The target is a cadherin domain of Neural-cadherin from Drosophila melanogaster.

Target sequence: HREKRRVTRAVRPTKRIEFTEADGDTEGKSVFQLEKETDKETFKIRDDNPWVTVETNGAVRVKKKWDYEELGPEKTIDFWVIITNMGHNAGIKYTDNQRVIILVKDVNDEPPYF

Starting antibody Fv: VH: EVQLVQSGAEVKKPGASVKVSCKASGYDFTKYAMHWVRQAPGQGLEWIGGIIPKSGRTIYRRKFQGRVTMTADTSTSTVYMELSSLRSEDTAVYYCARTKYRSLAYWGQGTLVTVSS VL: DVQVTQSPSSLSASVGDRVTITCRSSQSVDEDDGGNGLSWYLHKPGKAPQLLIYEISKRASGVPDRFSGSGSGTDFTLTISSLQPEDFATYYCMQTYESPVTFGQGTKVEIK

Predicted starting complex, target first:
């Protein structure tokens, strides 16, 4: 093995999760927490995303109020996260990638209840 | 309080395998790496390898690559180290140790493995 | 691989003495985030090793203040300011900057 012995890379299982448009109704609102595989992991969104931000601690937050009709035909928020641990595990170092797919449901899909 | 409790002493013949367990309590088992370190009689401390329990990711010292397997069972909060093709030079006390502070902060009580004909 | 080398291999000292043990790494063990991968352990026969000092100079919980660590670059020192009877043991430095994790060869501190 000729790669640098200090850092390994892996692709974590895709995180698939379902929310409604209302769950993303407020800029800055925390939607969910990405899971850590070890303490002191840090998170970063790989590419800028119009709907979400990812905090260093793995909290996923609303960037722009979610609007079902502005989402593409698949009605998903689909992004990659880079996950890093650089020495907190006593010599076990890694930089991983994880795809996150949020399926957004329309609140107006609820039946009327007048 | 963090506790690491290891399985009991083992006596093995050359060519056999040994599997040592390390049961963790007092913390979130999935948040910290576990390492294995041994000390042969009259020798210093020697790192064997480490495992991240949640993912099963391992890194082994090269001299043990191919002979050592580390696994974790998150349902019982237990890490295992199996060393195969034993020889007399593998006689040692084997320790599990949990990380914190980029260091090995918490240690099991040790497991003596004796390899003799 | 990063090697760490301790000096001396052994020493004899009396209760009350100041003891200094050095550790030299083959390269820097500074992490990119400002942390450090150099730590010190105490080991007595029949007992598990005990973390004394992490990140060069930080004492682990419950470690008496007579133990101190210092150093920079590749040169590190463990100091016991006034040796006590319970301090007769073997001491190890360890680096975790990169795999494989490596220990120094140990320094045995003996009475007299």

All structures and binding effects described here are computed predictions, and none has been measured in an experiment.

The first mutant combines H:Lys31→Thr, H:Arg57→Asn and L:Glu31→Asp (H: and L: mark the heavy and light chains, target residues have no prefix, and each chain is numbered sequentially). H:Lys31 makes a backbone hydrogen bond with Asp39, H:Arg57 lies against Tyr94 and forms a salt bridge with Asp96, and L:Glu31 pairs with Lys93. This mutant is a much poorer predicted binder, so the starting design remains the current lead. No reliable binding mode emerges. Shortening two salt-bridging side chains may be the cause, but the three effects cannot be separated.

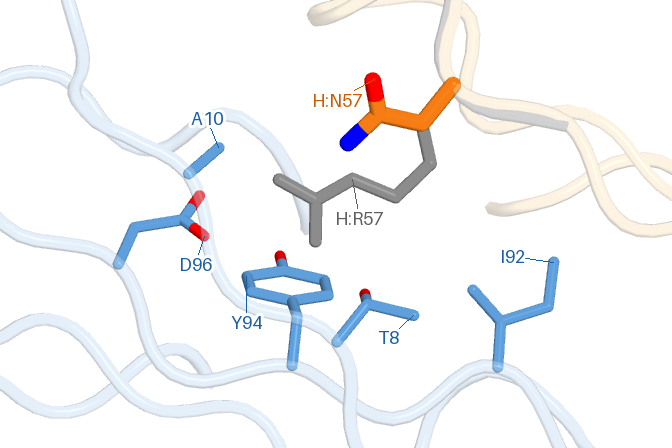
H:Arg57→Asn overlaid on the earlier pose, with the old side chain gray, the new one orange, and target residues Thr8, Ala10, Ile92, Tyr94 and Asp96 blue. Throughout, dashed lines are the polar contacts of just the one model drawn; the text goes by what most predictions agree on, which may be fewer bonds.

H:Lys31→His changes only the CDR-H1 residue whose backbone bonds to Asp39. The mutation is predicted to be harmless but no real gain, and it is not kept. Histidine preserves the bond, as one would expect of a contact between main chains. A salt bridge also appears between L:Asp1 and Arg6, without evident benefit.

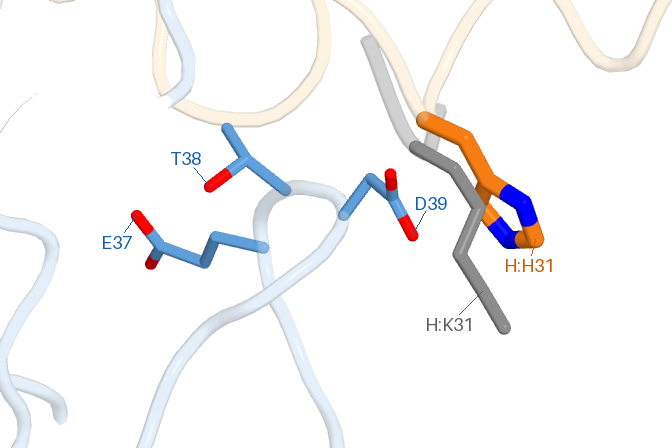
H:Lys31→His beside target residues Glu37, Thr38 and Asp39.

H:Lys31→Leu alters the same partner of Asp39, together with L:Ser99→Leu in CDR-L3, where serine only grazes Gly91. The pair is computed to be favorable, and this mutant becomes the current lead. H:Leu31 keeps the backbone bond and adds contacts with Lys36 and Thr38, while L:Leu99 rests on Gly91. Both leucines probably bury more surface, though neither can be credited alone.

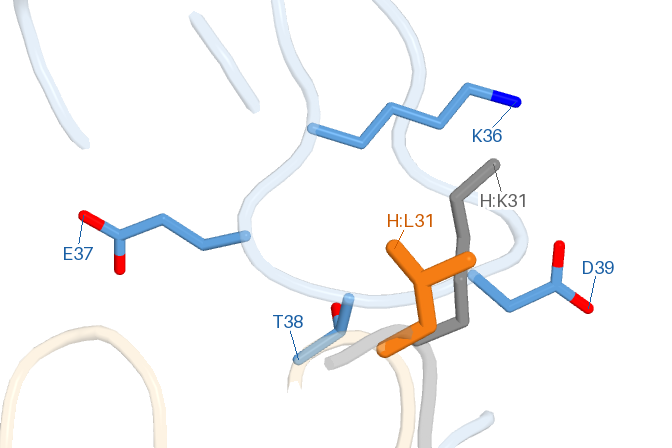
H:Lys31→Leu with the target stretch from Lys36 to Asp39.

Next, H:Leu31→Lys replaces the leucine lying against Lys36 and Thr38, and L:Asn36→Ser changes a residue with no consistent target contact. The mutant is predicted to bind more weakly and is set aside. Lysine retains only the backbone bond, and L:Ser36 finds no steady partner. Lost leucine packing is the simplest explanation, although an indirect light-chain effect is possible.

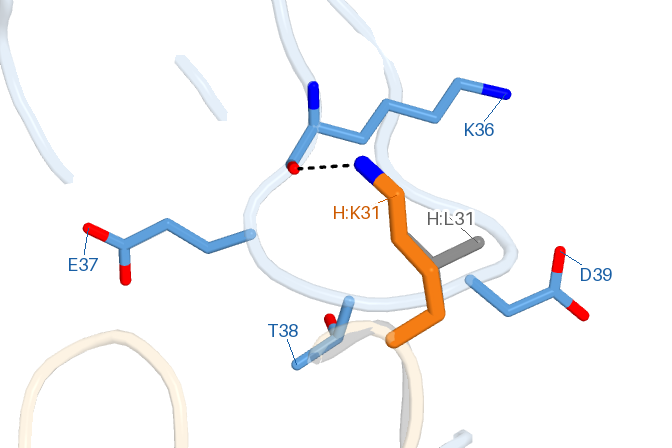
H:Leu31→Lys near target residues Lys36, Thr38 and Asp39.

H:His35→Asn and H:Ile59→Asp change two residues that touch Ile92. The histidine also contacts Ala90 and hydrogen-bonds to the backbone of Asn89. Together the mutations are predicted to be very harmful, and the current lead stands. H:Asn35 hardly reaches Ala90, H:Asp59 hardly reaches Ile92, and hydrogen bonds from H:Ser55 to Glu37 and from H:Arg57 to Thr8 disappear. Small polar groups seem to be poor cover for this nonpolar patch.

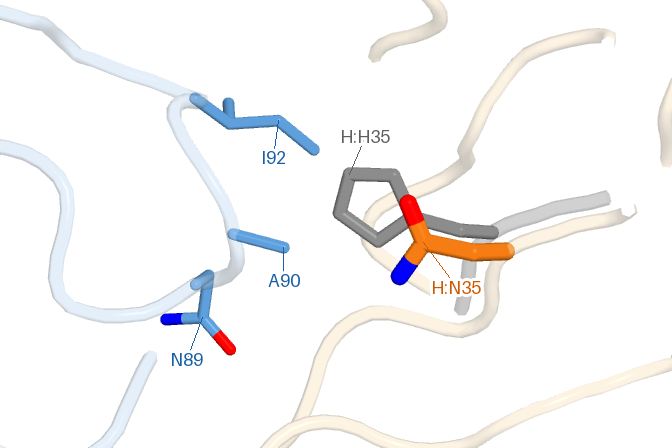
H:His35→Asn with target residues Asn89, Ala90 and Ile92.

L:Tyr97→Asp replaces a residue that leans on Arg5 and hydrogen-bonds to Lys93 through its backbone. The result is a far poorer predicted binder and is dropped. Aspartate forms salt bridges with Lys4 and Lys93, and Lys93 exchanges L:Glu31 for L:Asp32 as a partner. H:Arg102 gains contact with Gly87 but loses its bond to Met86 and its packing against His88. The added charge may rearrange nearby contacts at a cost that the new salt bridges do not repay.

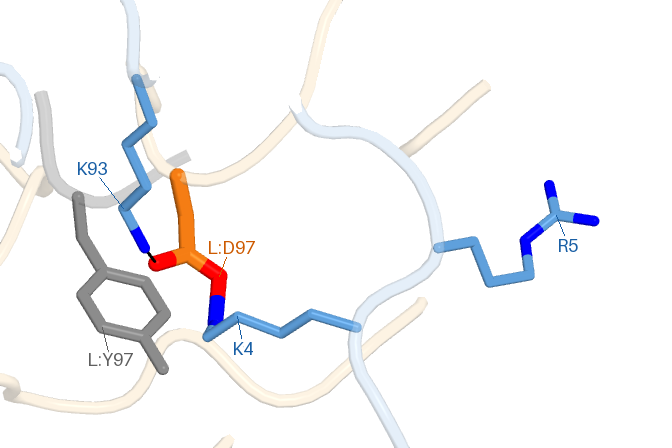
L:Tyr97→Asp among target residues Lys4, Arg5 and Lys93.

H:Arg57→Glu is paired with H:Arg102→Gln. In the current lead, H:Arg57 engages Thr8, Tyr94 and Asp96 while sitting near the like-charged Arg12, and H:Arg102 hydrogen-bonds to His88 and the Met86 backbone. The combination is computed to be strongly unfavorable and is not adopted. The antibody can no longer be placed with confidence. Glutamate could repel Asp96, and glutamine may lack the reach of arginine; either might account for the loss.

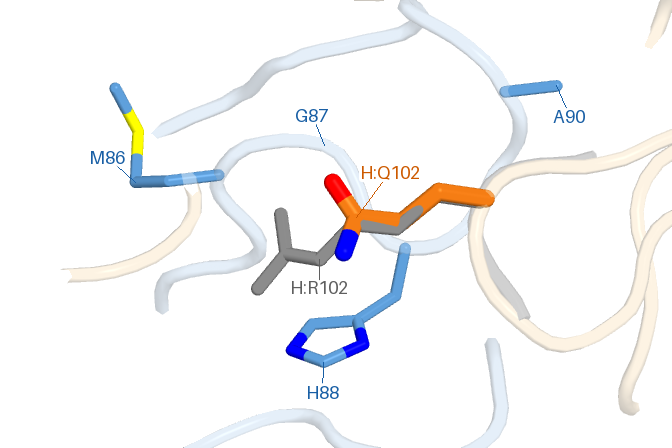
H:Arg102→Gln overlaid on the earlier pose, with target residues Met86, Gly87, His88 and Ala90.

In CDR-H3, H:Thr99→Asp changes a residue that sits against Asn89 and Ala90. This mutant is predicted to bind more tightly and takes over as the current lead. Aspartate keeps both contacts and adds a hydrogen bond to Asn89, while H:Leu104 comes to rest on Ala90. These gains apparently outweigh the nearby negative charge of Asp39 and the loss of contacts from H:Ala33 to Asn89 and from H:Lys54 to Lys36.

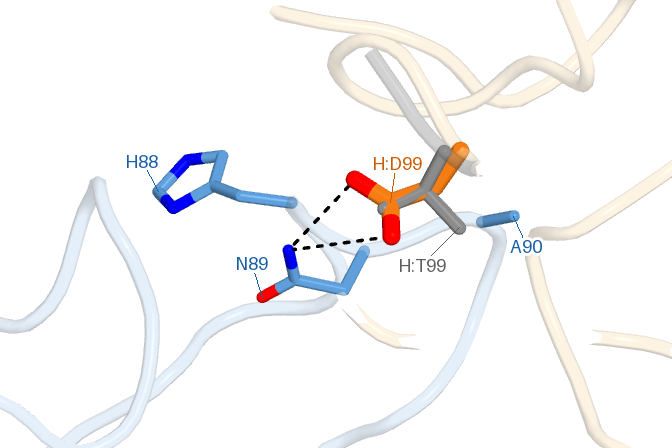
H:Thr99→Asp beside target residues His88, Asn89 and Ala90.

L:Asp33→His alters a CDR-L1 residue that only brushes Met86 and His88. It is predicted to be very harmful, so aspartate stays. Histidine settles against Met86, H:Lys54 and H:Arg102 gain hydrogen bonds to the target backbone, and H:Leu104 leaves Ala90. These contacts do not explain so large a loss.

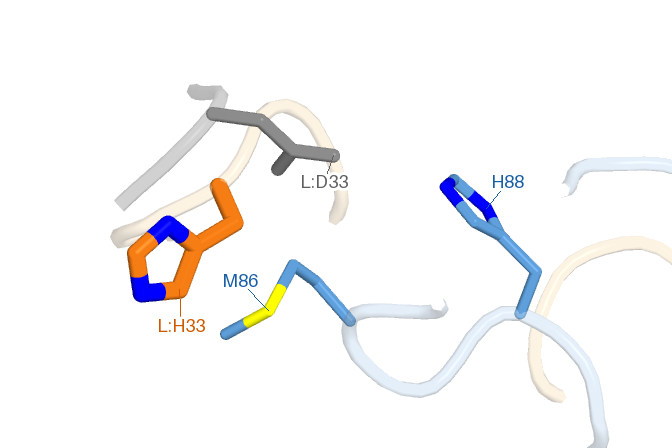
L:Asp33→His with target residues Met86 and His88.

H:Leu31→Tyr arrives with L:Asp33→Asn. The leucine now lies against Lys36 and Asp39, while the aspartate is at the fringe of Met86 and His88. Predicted binding is much weaker, and both mutations are discarded. There is no dependable pose to inspect. Tyrosine may be too bulky, or the charge of L:Asp33 may matter, which would also fit the histidine result at that position.

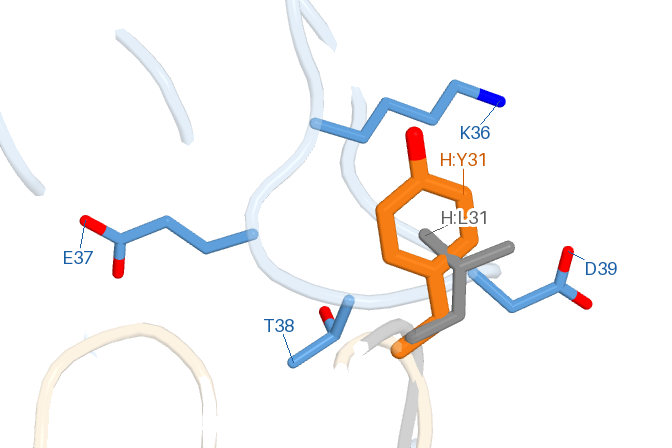
H:Leu31→Tyr alongside target residues Lys36 to Asp39.

Another mutant carries H:Tyr32→His, L:Asp32→Glu and L:Tyr97→Asn. The old residues respectively contact Asp39, skim Met86 and make a backbone hydrogen bond to Lys93. The set is predicted to be helpful, and all three enter the current lead. Each new residue repeats its predecessor's contact, and H:Asp99 loses its packing against Ala90, so the contacts leave the gain unexplained. Position L:97 evidently can do without a ring, which suggests that charge was the trouble with aspartate there.

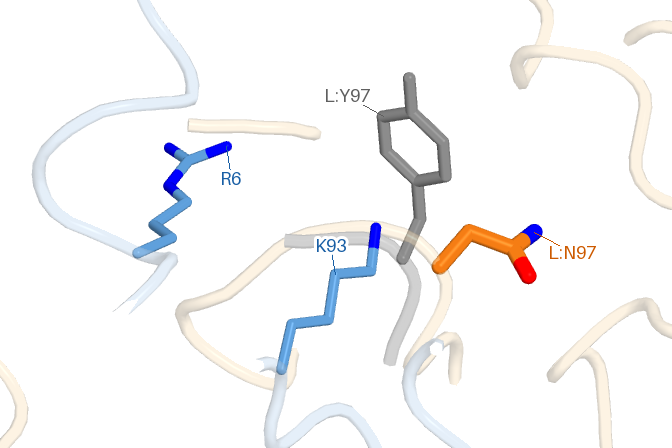
L:Tyr97→Asn near target residues Arg6 and Lys93.

H:Arg102→Tyr and L:Leu99→Ser come next. The arginine runs along Met86, Gly87 and His88, hydrogen-bonding to that stretch of backbone, and the leucine touches Arg6 and Gly91. This mutant is a much poorer predicted binder and is not retained. Its placement on the target is uncertain. Tyrosine probably cannot reproduce the hydrogen bonding of arginine, and serine would give up the leucine's packing.

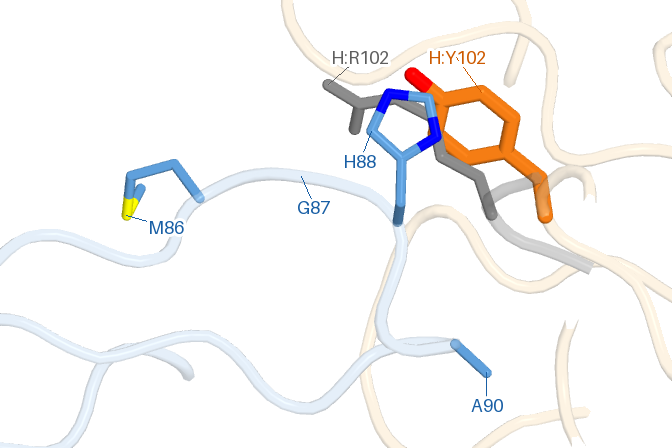
H:Arg102→Tyr with target residues Met86, Gly87, His88 and Ala90.

H:Ile59→Thr, H:Asp99→Phe and H:Arg102→Trp change the partners of Ile92, Asn89 and the Met86 to His88 stretch, respectively. The trio is computed to be highly unfavorable, leaving the current lead unchanged. The prediction settles on no clear complex. Two large rings may crowd the target loop while removing hydrogen bonds, and threonine offers Ile92 less nonpolar surface.

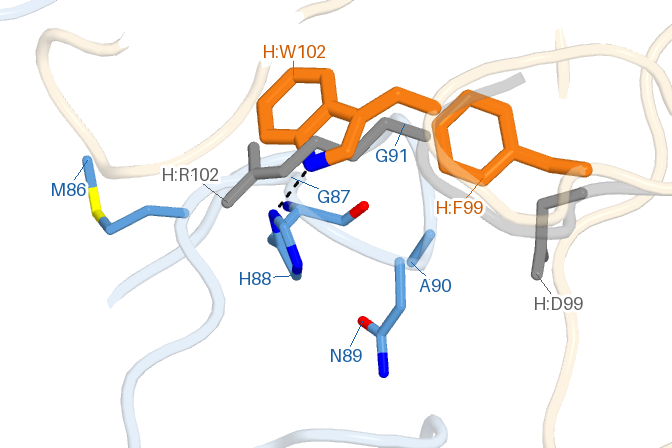
H:Arg102→Trp and H:Asp99→Phe along target residues Met86 to Gly91.

H:Asp99→Thr is combined with H:Ser103→Tyr and L:Val101→Met. The aspartate hydrogen-bonds to Asn89, whereas the serine and valine scarcely meet Ala90. The mutant is predicted to bind far more weakly and is left behind. Threonine touches Asn89 and Ala90 without the hydrogen bond, methionine reaches Ala90, and tyrosine remains marginal. H:Lys54 and L:Leu99 gain contacts, but H:Leu31, H:Arg102 and H:Leu104 lose some. Since H:Thr99→Asp was favorable alone, reversing it probably contributes, and the added bulk may too.

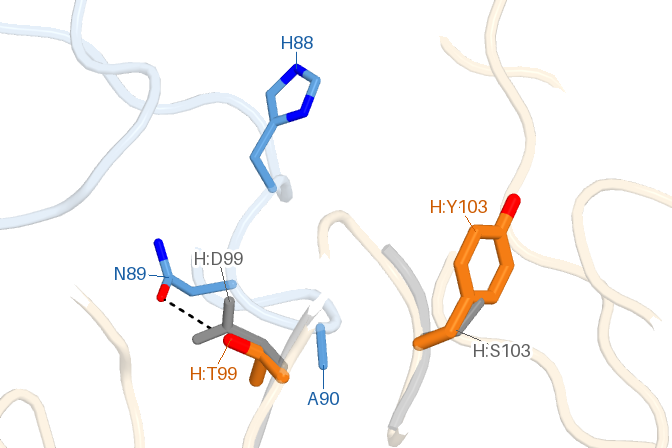
H:Asp99→Thr and H:Ser103→Tyr beside target residues His88, Asn89 and Ala90.

H:His32→Tyr changes a neighbor of Asp39, while L:Leu99→Gln replaces the leucine resting on Arg6 and Gly91. The pair is predicted to be very harmful, and neither is kept. Tyrosine still contacts Asp39, and glutamine trades the packing for a hydrogen bond to the Gly91 backbone. H:Leu104 loses Ala90, although H:Asp99 regains it and H:Ser55 bonds to Glu37. A polar contact may be a poor substitute for leucine's nonpolar surface, but the tyrosine could share the blame.

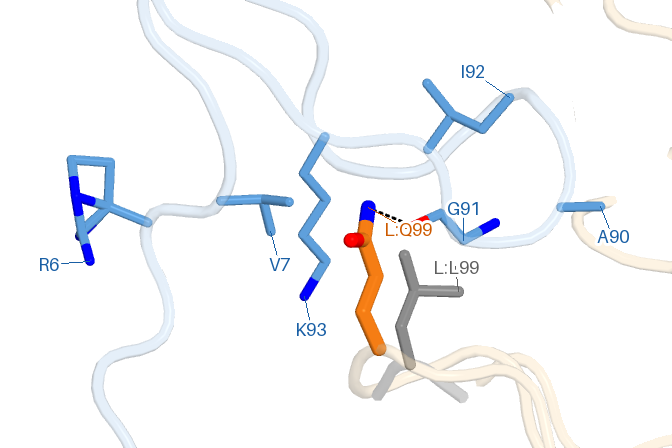
L:Leu99→Gln with target residues Arg6, Val7 and Ala90 to Lys93.

The best design overall carries H:Lys31→Leu, H:Tyr32→His, H:Thr99→Asp, L:Asp32→Glu, L:Tyr97→Asn and L:Ser99→Leu. It is a far better predicted binder than the starting antibody, and its interface is modelled with confidence.

Final sequence: VH: EVQLVQSGAEVKKPGASVKVSCKASGYDFTLHAMHWVRQAPGQGLEWIGGIIPKSGRTIYRRKFQGRVTMTADTSTSTVYMELSSLRSEDTAVYYCARDKYRSLAYWGQGTLVTVSS VL: DVQVTQSPSSLSASVGDRVTITCRSSQSVDEEDGGNGLSWYLHKPGKAPQLLIYEISKRASGVPDRFSGSGSGTDFTLTISSLQPEDFATYYCMQTNELPVTFGQGTKVEIK

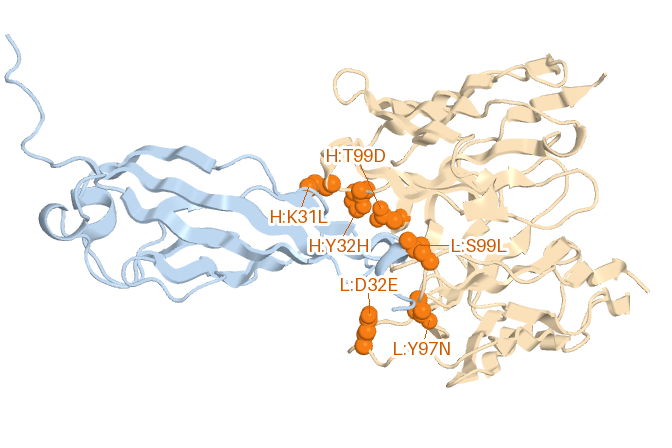
The whole final complex, with the target pale blue, the binder pale orange and the side chains that differ from the start as orange spheres.

The predictions favor a binder that fits closely around the target segment from Met86 to Tyr94, with polar groups for its hydrogen-bonding sites and nonpolar ones for its exposed carbon surface. H:Arg102 and H:His35 bond to the segment's backbone, and H:Asp99, the one improvement tested alone, bonds to Asn89. H:Ile52, H:Ile59, H:Leu104 and L:Leu99 cover Ala90, Gly91 and Ile92. To one side, H:Arg57 spans Tyr94 and Asp96. At the target loop from Glu35 to Asp39, the favored design uses leucine at H:31 and histidine at H:32 for packing, with H:Lys54 pairing with Glu35.

The predictions disfavor aspartate at L:97 and histidine at L:33, each tested singly. With less certainty, because the mutations came in groups, they also argue against replacing H:Arg57 or H:Arg102, putting small polar residues against Ile92, making L:99 polar, or adding aromatic bulk to CDR-H3. A new salt bridge or hydrogen bond is not enough to improve predicted binding, and each should be weighed against the contacts it displaces.